# Reading an antibody against a phosphoesterase, one change at a time

The target is a phosphoesterase from Paraclostridium, and the binder is an antibody Fv.

Target sequence: MQKEGVNVKIGLISDTHSMIRKEVLNHFEGCDLIIHAGDVGSMEVIEELRKISDVKFIKGNCDKKAEFESIREDILIQFDSIKIYVVHDIKSIEKNLNKIGVDIVIYGHSHKSENYIKDNILYINPGSAGPKRFKLPTTIAILNITKDKDAEINLIEL

Starting design: VH: DVQLVESGGGLVQPGGSRKLSCSASGFQFNLYAFHWVRQAPEKGLEWVAYIKPSGGEKYYADTVKGRFTISRDDPKNTLFLQMTSLRSEDTAMYYCVRVNDLFRSSVNIFWGQGTTLTVSS VL: DIVMTQATSSVPVTPGESVSISCRSSKSLLSNEGVYALYWFLQRPGQSPQLLIYRASNRASGVPDRFSGSGSGTAFTLTISRLEAEDVGVYYCMQSLEFPITFGAGTKLELK

Structure prediction before any mutation:
Amino acid sequence: MQKEGVNVKIGLISDTHSMIRKEVLNHFEGCDLIIHAGDVGSMEVIEELRKISDVKFIKGNCDKKAEFESIREDILIQFDSIKIYVVHDIKSIEKNLNKIGVDIVIYGHSHKSENYIKDNILYINPGSAGPKRFKLPTTIAILNITKDKDAEINLIEL
Amino acid sequence: DVQLVESGGGLVQPGGSRKLSCSASGFQFNLYAFHWVRQAPEKGLEWVAYIKPSGGEKYYADTVKGRFTISRDDPKNTLFLQMTSLRSEDTAMYYCVRVNDLFRSSVNIFWGQGTTLTVSS
Amino acid sequence: DIVMTQATSSVPVTPGESVSISCRSSKSLLSNEGVYALYWFLQRPGQSPQLLIYRASNRASGVPDRFSGSGSGTAFTLTISRLEAEDVGVYYCMQSLEFPITFGAGTKLELK
């Protein structure tokens, strides 16, 4: 008898810089988890996201206020059989991610949305959901991990 | 729905060249690795080439090294096999095969329908 | 290169019976991650190959539970219980432990 897998929906958001759009909350309806990859701006962003789902978040280079002092700069999330590492700037990674068994890296900082595979690790930057910056679009992402362990990434322009 | 559609086969003379294509849809192409696998008439399966996601690492069977080049155009969702110096023993059905190496436990292996190459004078 | 051997090239079968197909490798297929890099495919007449079993013993999505894989090290078995007429075709084992990727020569199931 084959065991049935579980589809998982994860909302990915970064670089909000104290801004949270209502349409973000609408897009994240039904997520099992929301991950914020830093440069949050204010804890009100986290509190708004928590109305939708559990939120895992880190601080970014711009999160200097006292309310962020106890917040980590990186976290490791075990989700079913999948390990997700969250860090704001991938250039700051000092850990050997393959030795730890990391499957997915969620990051931000550049405000540029992207996803790619390097050394069997899936890297996802959801882009910036904060104030528009130069010619970069404002974005979030939805990560779906299917029961067959495929990843599907839907980039959403705000 | 996942689809892999091979094309570019047909009749070619020995010593000739041919470029096979595999057009993909229904999934995020850039997240997958691919093989080319061939099957000579009335014979078994023979691995030909492999390309990782992002196009970094490529591997070839000894029988095709130096003559065949695997490549991918991720924006166009297309995998290629450039073949040169073709020989009669290259006559086969050529399959595009999508694999997912992500999550260490991934097992999604999907085969296209194939395209036939015939190398004959 | 890892040699994959399917000693039996053809097996006449009758629907409803159980059939086992063997595959041996020239070296252990145990990976550094503790899984066996051994796969089974079915190629029905006129069709492309279809994945049946991954990593020696796991059924691929959509594959009926009458198909099962077993084995370890260098010896592996695909078992079909209550065989159906649609199960005829050629069965291939494949290793993906190291390049070059190699296949067994195939075992053809034919109705008697």
């Amino acid at each position: 008898m084959q065991k049935e897998g579980v589809n998982v929906k994860i909302g990915l958001i970064s670089d909000t810089h104290s801004m949270i759009r209502k349409e973000v909350l609408n897009h994240f309806e039904g997520c099992d988890l929301i991950i914020h990859a830093g440069d949050v701006g204010s804890m009100e962003v986290i509190e708004e996201l928590r109305k939708i789902s559990d939120v895992k978040f880190i601080k970014g280079n711009c999160d200097k206020k006292a309310e962020f002092e106890s917040i980590r700069e990186d976290i490791l999330i075990q989700f079913d059989s999948i390990k997700i590492y969250v860090v704001h700037d991938i250039k700051s990674i000092e850990k050997n991610l393959n030795k730890i068994g990391v499957d997915i890296v969620i990051y931000g900082h550049s405000h540029k949305s992207e996803n790619y595979i390097k050394d069997n690790i899936l890297y996802i930057n959801p882009g910036s959901a904060g104030p528009k910056r130069f010619k970069l679009p404002t974005t979030i992402a939805i990560l779906n991990i299917t029961k067959d362990k495929d990843a599907e990434i839907n980039l959403i322009e705000l | 729905d996942v689809q892999l559609v091979e094309s570019g086969g047909g009749l070619v003379q020995p010593g000739g060249s041919r470029k096979l294509s595999c057009s993909a849809s229904g999934f995020q192409f850039n997240l997958y690795a691919f093989h080319w696998v061939r099957q000579a008439p009335e014979k078994g399966l023979e691995w030909v080439a492999y390309i990782k996601p992002s196009g970094g690492e490529k591997y070839y069977a000894d029988t095709v090294k130096g003559r065949f080049t695997i490549s991918r155009d991720d924006p166009k969702n297309t995998l290629f096999l450039q073949m040169t110096s073709l020989r009669s023993e290259d006559t086969a059905m050529y399959y595009c095969v999508r694999v997912n190496d992500l999550f260490r436990s991934s097992v999604n292996i999907f085969w296209g329908q194939g395209t036939t190459l015939t190398v004959s004078s | 290169d890892i040699v994959m051997t399917q000693a039996t090239s053809s097996v006449p079968v009758t629907p409803g019976e159980s059939v086992s197909i063997s595959c041996r490798s020239s070296k252990s297929l145990l990976s550094n991650e503790g899984v066996y890099a051994l796969y089974w495919f079915l190629q029905r007449p006129g069709q492309s190959p279809q994945l049946l079993i991954y990593r020696a013993s796991n059924r691929a999505s959509g594959v009926p539970d009458r198909f099962s894989g077993s084995g370890s090290g260098t010896a592996f078995t695909l078992t079909i219980s209550r065989l159906e007429a649609e199960d005829v075709g050629v069965y291939y084992c494949m290793q993906s432990l190291e390049f070059p990727i190699t296949f067994g020569a195939g075992t053809k199931l034919e109705l008697k």

No binding measurement lies behind this document: every structure and every outcome in it is computed.

## 1. Heavy-chain R to N at position 104

The incumbent, for now the starting design, carries R104 in CDR-H3 (residues are numbered sequentially along each chain). What happens when this long, positively charged side chain becomes a short, neutral one?

Result: The change is expected to reduce affinity, and the incumbent stays. R104 forms a salt bridge with target D103, and it packs on target G101 and H-bonds to its backbone. N104 holds no steady contact. Heavy-chain Q28 and light-chain Y54 gain H-bonds to target N115 and D148, while heavy-chain N30 loses one to N115. Asparagine has no charge to offer D103, which probably explains the drop.

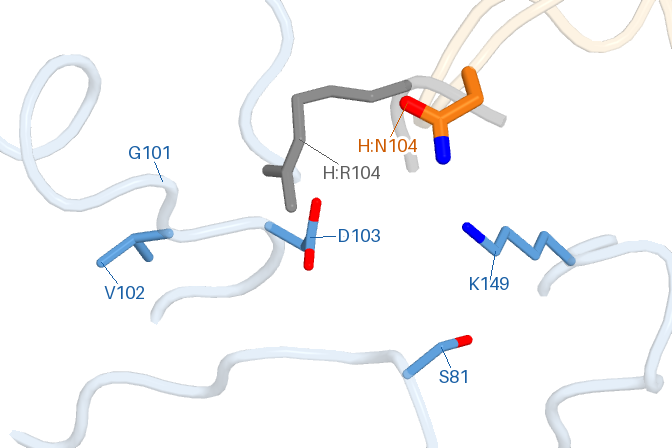
Heavy-chain R104N, with target residues S81, G101, V102, D103 and K149; old side chain gray, new one orange, target blue. These views use one predicted model apiece and draw its polar contacts as dashes; the discussion ignores those that don't recur across predictions.

## 2. Heavy-chain P to L at position 53

P53 sits in CDR-H2. Can leucine, also hydrophobic, take its place?

Result: Computed binding goes down by a large margin, so P53 is kept. In the incumbent it packs on target I117. With L53 the model finds no placement it trusts, so the new contacts cannot be read. Since leucine is hydrophobic too, lost greasiness is not an obvious cause; proline's rigidity may matter here.

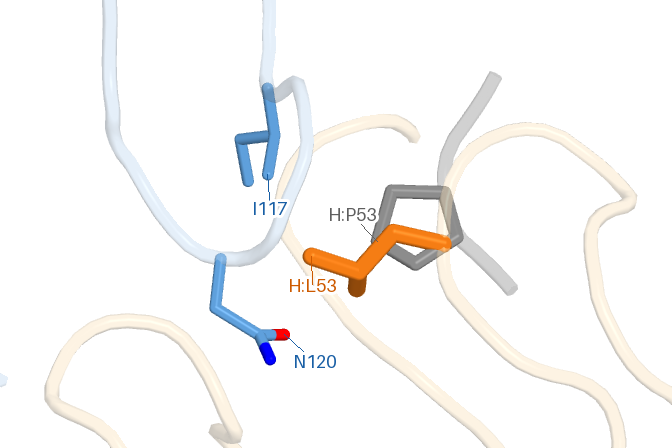
Heavy-chain P53L, with target residues I117 and N120.

## 3. Heavy-chain N to H at position 30

N30 lies in CDR-H1. Does a larger, aromatic side chain that can still H-bond suit the spot?

Result: The change is favored by the calculation, and H30 joins the incumbent. N30 makes H-bonds to target N115 and to its backbone; H30 keeps only the one to the N115 side chain. Meanwhile neighboring heavy-chain L31 gains packing on target I153. That extra hydrophobic contact may outweigh the lost H-bond, though the contacts alone do not prove it.

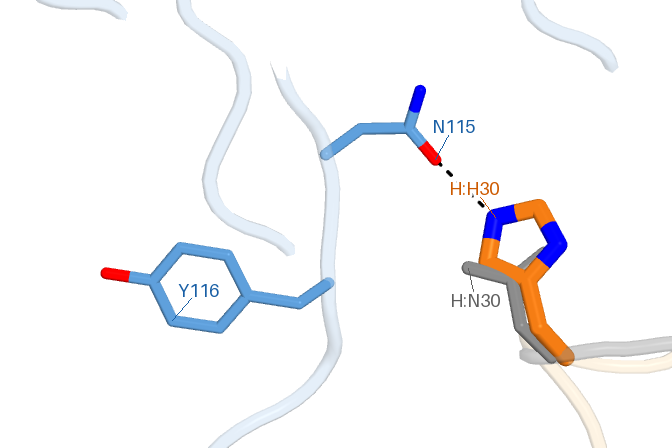
Heavy-chain N30H, with target residues N115 and Y116.

## 4. Heavy-chain H to D at position 30, with F to L at position 103

One change puts a negative charge in CDR-H1; the other trims an aromatic ring in CDR-H3. How does the pair fare?

Result: The pair scores far below the incumbent, which is unchanged. H30 had its H-bond to target N115, and F103 packed on I82, D103, I104, I145 and K149. The modelled complex loses its definition, leaving neither new side chain with a reliable position. Leucine probably cannot fill the space of phenylalanine's ring, but the two changes came together and the blame cannot be divided.

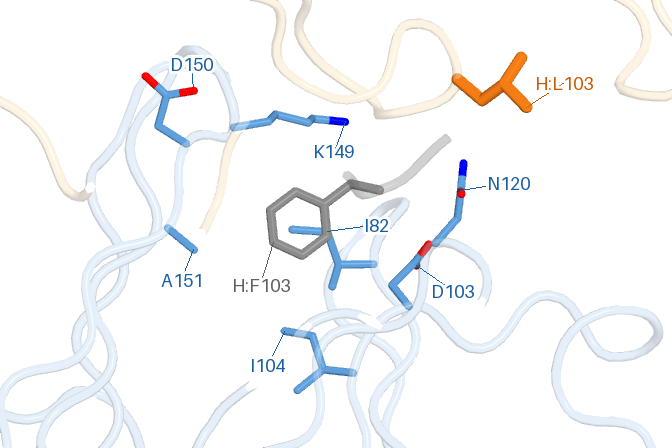
Heavy-chain F103L laid onto the earlier design's pose, with target residues I82, D103, I104, N120, K149, D150 and A151.

## 5. Heavy-chain N to Y at position 100, with F to Y at position 103

Both positions are in CDR-H3. Would two tyrosines, each aromatic and able to H-bond, serve better?

Result: The double change is strongly disfavored by the calculation and is dropped. N100 H-bonds to target D150 and to the backbone of K149, while F103 fills its mostly hydrophobic pocket around I82, I104 and I145. Neither tyrosine can be placed with confidence. Y100 is much bulkier than asparagine, and that may be part of the trouble, but the changes are not separated here.

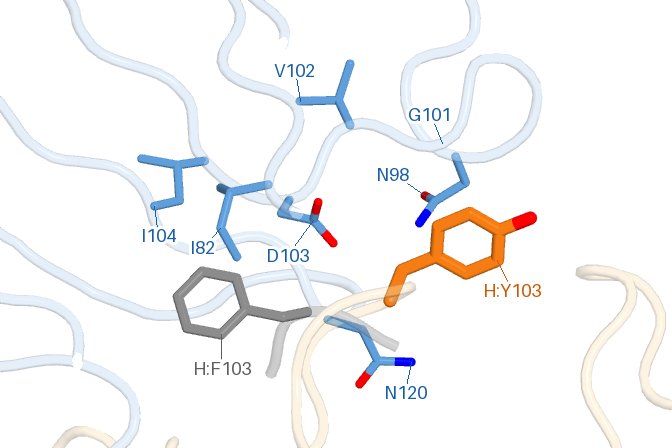
Heavy-chain F103Y, with target residues I82, N98, G101, V102, D103, I104 and N120.

## 6. Heavy-chain R to Y at position 104, with S to Y at position 106

This step returns to R104 and adds a second tyrosine two residues along CDR-H3. Can aromatic rings replace the charge?

Result: Predicted affinity falls sharply, and the incumbent holds. R104 packs on target G101 and forms its salt bridge with D103; S106 has no steady contact to lose. The model cannot settle how the changed binder sits. Tyrosine, like the asparagine of step 1, lacks the positive charge that D103 attracts, although S106Y may also contribute.

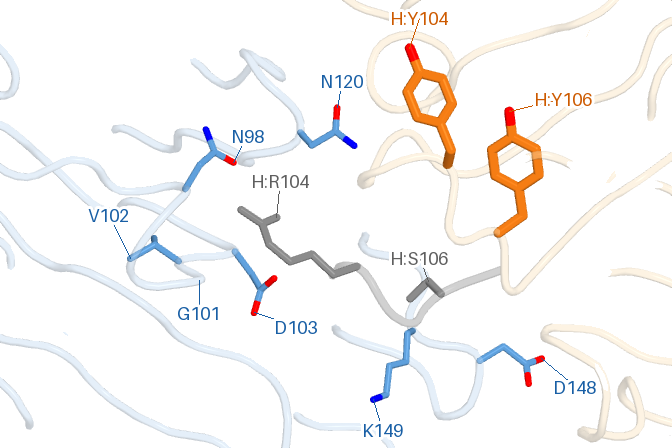
Heavy-chain R104Y and S106Y laid onto the earlier design's pose, with target residues N98, G101, V102, D103, N120, D148 and K149.

## 7. Heavy-chain A to P at position 33, with light-chain S to D at position 96

A33 is in CDR-H1 and S96 in CDR-L3, and neither touches the target. Can such changes matter?

Result: The pair scores above the incumbent and is carried forward. P33 and D96 make no steady target contact either. Elsewhere, heavy-chain R104 gains an H-bond to the backbone of target V102, and its own backbone gains one to D103; heavy-chain Y32 stops packing on D150. Any benefit must therefore be indirect, and the contacts do not show which change brings it.

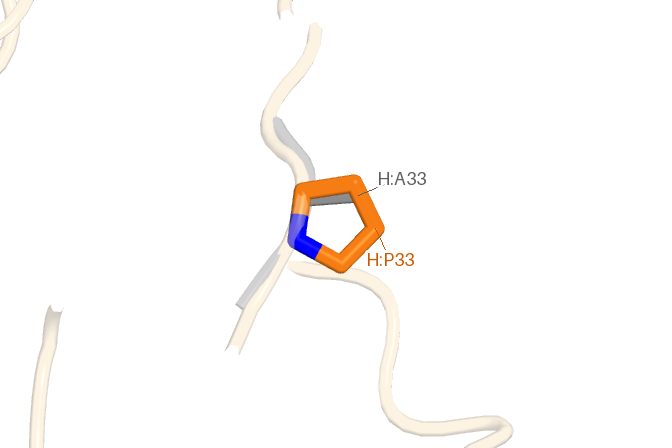
Heavy-chain A33P, with no target residue close enough to be drawn.

## 8. Heavy-chain S to I at position 54, with N to D at position 108

The first change adds a hydrophobic side chain in CDR-H2; the second adds a negative charge in CDR-H3. Is that a good trade?

Result: Computed binding goes down steeply, and both changes are discarded. I54 does gain packing on target Y116, but heavy-chain P53 loses I117, and D108 loses the H-bond N108 made to the backbone of D148. A negative charge near acidic D148 is probably unwelcome, though the step does not isolate it.

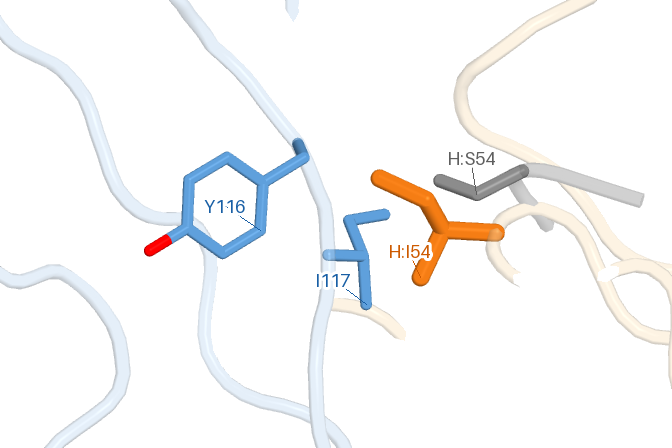
Heavy-chain S54I, with target residues Y116 and I117.

## 9. Heavy-chain R to P at position 104

By now R104 also H-bonds to N98 on the target. What if rigid, uncharged proline replaces it?

Result: The change is expected to reduce affinity greatly, so R104 remains. Its salt bridge with D103 and its H-bonds to N98 and to the backbones of G101 and V102 all vanish, leaving P104 only a marginal contact with D103. Heavy-chain L102 gains packing on I121 and L122, and the backbone of heavy-chain D101 gains an H-bond to N120, but P53 loses I117. Proline's side chain offers neither charge nor H-bonds, a likely reason the gains do not compensate.

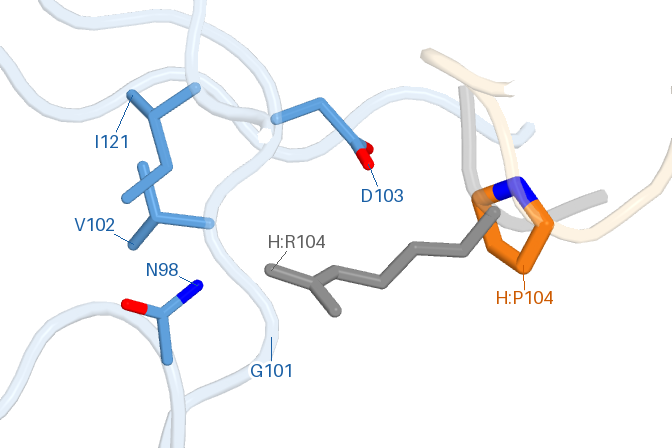
Heavy-chain R104P, with target residues N98, G101, V102, D103 and I121.

## 10. Heavy-chain L to R at position 31, with N to D at position 108

L31 is in CDR-H1, and N108D appears again with a new partner. Does a positive charge at 31 help?

Result: The combination scores far below the incumbent and goes no further. L31 packs on target A151 and I153, and N108 H-bonds to the backbone of D148. With both replaced, no dependable arrangement emerges. A charged arginine probably suits the hydrophobic surface of A151 and I153 poorly, but N108D shares the step.

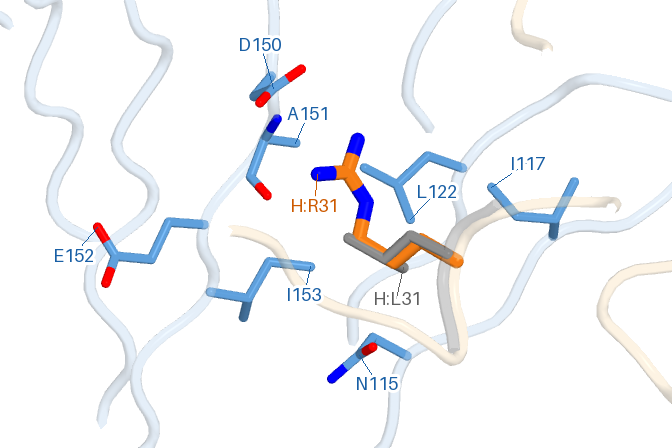
Heavy-chain L31R laid onto the earlier design's pose, with target residues N115, I117, L122, D150, A151, E152 and I153.

## 11. Heavy-chain N to D at position 100

This time N100 changes alone, to a side chain of nearly the same size but negatively charged. Is size enough?

Result: No: the calculation disfavors it heavily, and N100 stays. N100 H-bonds to target D150 and the backbone of K149; D100 has no confidently modelled position. Repulsion between two acidic side chains, D100 and D150, is the likely problem.

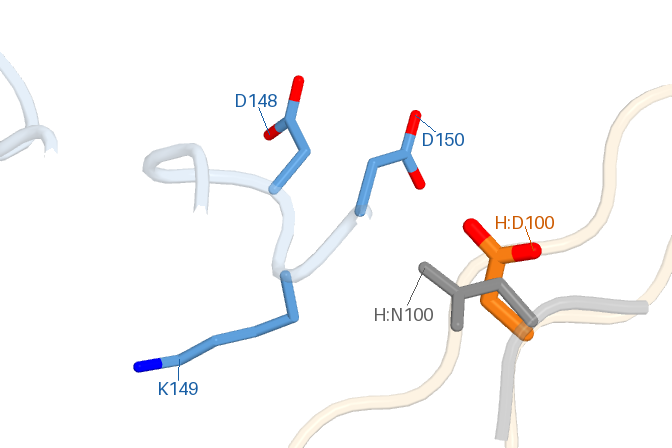
Heavy-chain N100D laid onto the earlier design's pose, with target residues D148, K149 and D150.

## 12. Heavy-chain N to Y at position 100, with L to A at position 102

Y100 returns, now beside a trimmed L102 in CDR-H3. Does a smaller neighbor make room for it?

Result: Predicted affinity drops by a wide margin, leaving the incumbent as it was. N100 had its H-bonds to D150 and the K149 backbone, and L102 packed on target I117. Neither replacement can be located reliably. Alanine offers less hydrophobic surface than leucine, which may add to the loss of N100, but the shares are unknown.

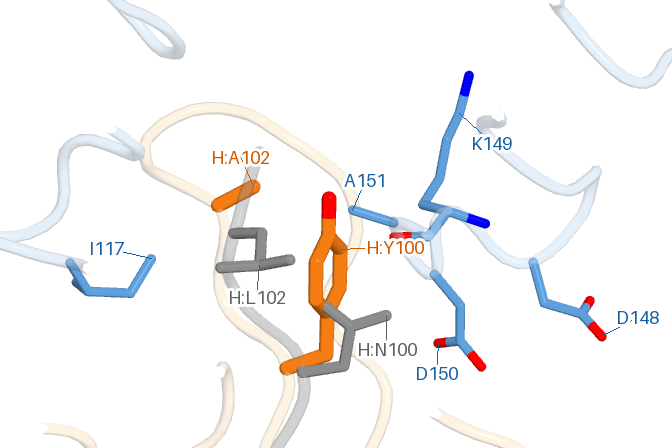
Heavy-chain N100Y and L102A laid onto the earlier design's pose, with target residues I117, D148, K149, D150 and A151.

## 13. Heavy-chain P to T at position 53, with N to L at position 100

Here a polar side chain replaces a hydrophobic one, and a hydrophobic one replaces a polar one. Can the two positions swap character?

Result: The swap is expected to reduce affinity severely and is rejected. P53 packs on target I117, while N100 H-bonds to D150 and the K149 backbone. The prediction gives no trustworthy view of T53 or L100. Leucine's side chain cannot H-bond, a plausible part of the cost, with P53T contributing to an unknown degree.

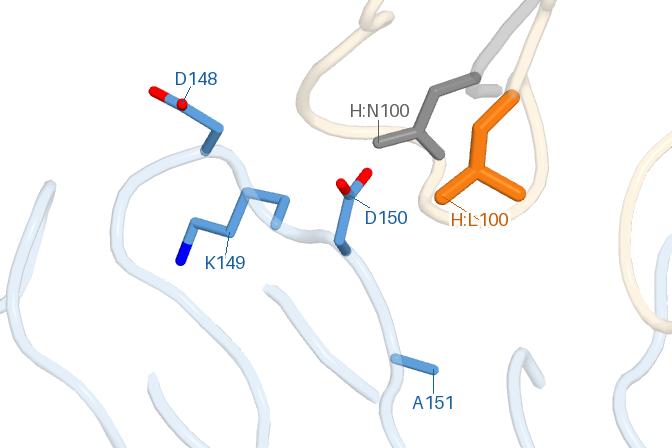
Heavy-chain N100L, with target residues D148, K149, D150 and A151.

## 14. Heavy-chain G to E at position 55, with light-chain Y to N at position 36

G55 is in CDR-H2 and Y36 in CDR-L1, both without steady target contacts. Does changing them shift anything?

Result: Computed binding goes up, and the pair enters the incumbent. E55 and N36 still do not touch the target. Heavy-chain S54 gains an H-bond to the backbone of I117, and L102 moves its packing from I117 to A151. The effect looks indirect, and neither change can be credited alone.

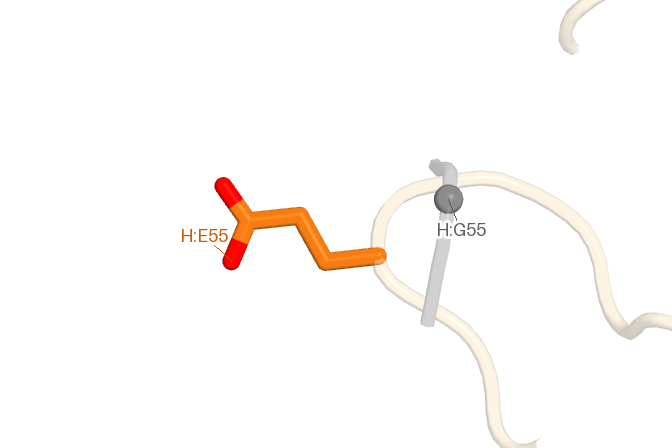
Heavy-chain G55E, with no target residue close enough to be drawn.

## The best design

The incumbent after step 14 is the best overall, and its predicted binding is far stronger than the starting design's. It carries heavy-chain N30H, A33P and G55E, and light-chain Y36N and S96D.

Final design: VH: DVQLVESGGGLVQPGGSRKLSCSASGFQFHLYPFHWVRQAPEKGLEWVAYIKPSEGEKYYADTVKGRFTISRDDPKNTLFLQMTSLRSEDTAMYYCVRVNDLFRSSVNIFWGQGTTLTVSS VL: DIVMTQATSSVPVTPGESVSISCRSSKSLLSNEGVNALYWFLQRPGQSPQLLIYRASNRASGVPDRFSGSGSGTAFTLTISRLEAEDVGVYYCMQDLEFPITFGAGTKLELK

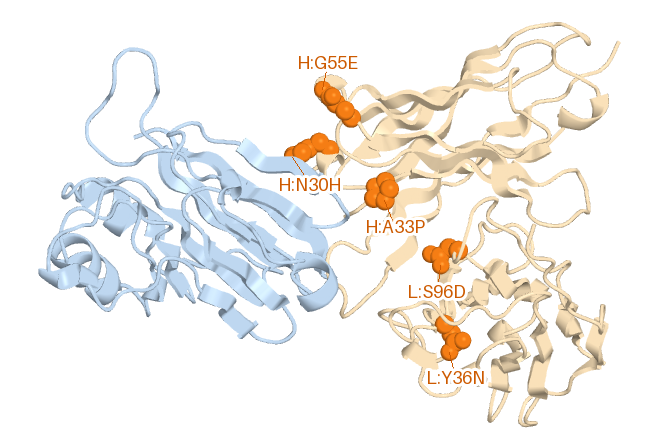
The whole final complex, target pale blue and binder pale orange, with the side chains that differ from the start as orange spheres.

## What does this target want from a binder?

The predictions favor a heavy-chain-led interface centered on CDR-H3. Position 104 wants arginine, which answers D103; N and P each fail there alone, and Y fails alongside another change. Position 100 wants asparagine: D fails alone, and Y and L fail in combinations, so avoid acid, bulk and purely hydrophobic side chains beside D150 and K149.

Position 103 appears to want phenylalanine for the pocket around I82, I104 and I145, though L and Y were tried only with other changes. In CDR-H2, proline at 53 is favored against I117; L fails alone, T only in company. In CDR-H1, histidine at 30 is favored over asparagine, and a hydrophobic side chain at 31 suits A151 and I153.

Keeping N108 and L102 is sensible but less certain, since neither was tested alone. Finally, changes away from the contacts can raise predicted affinity, as steps 7 and 14 show, but which member of each pair helps remains open.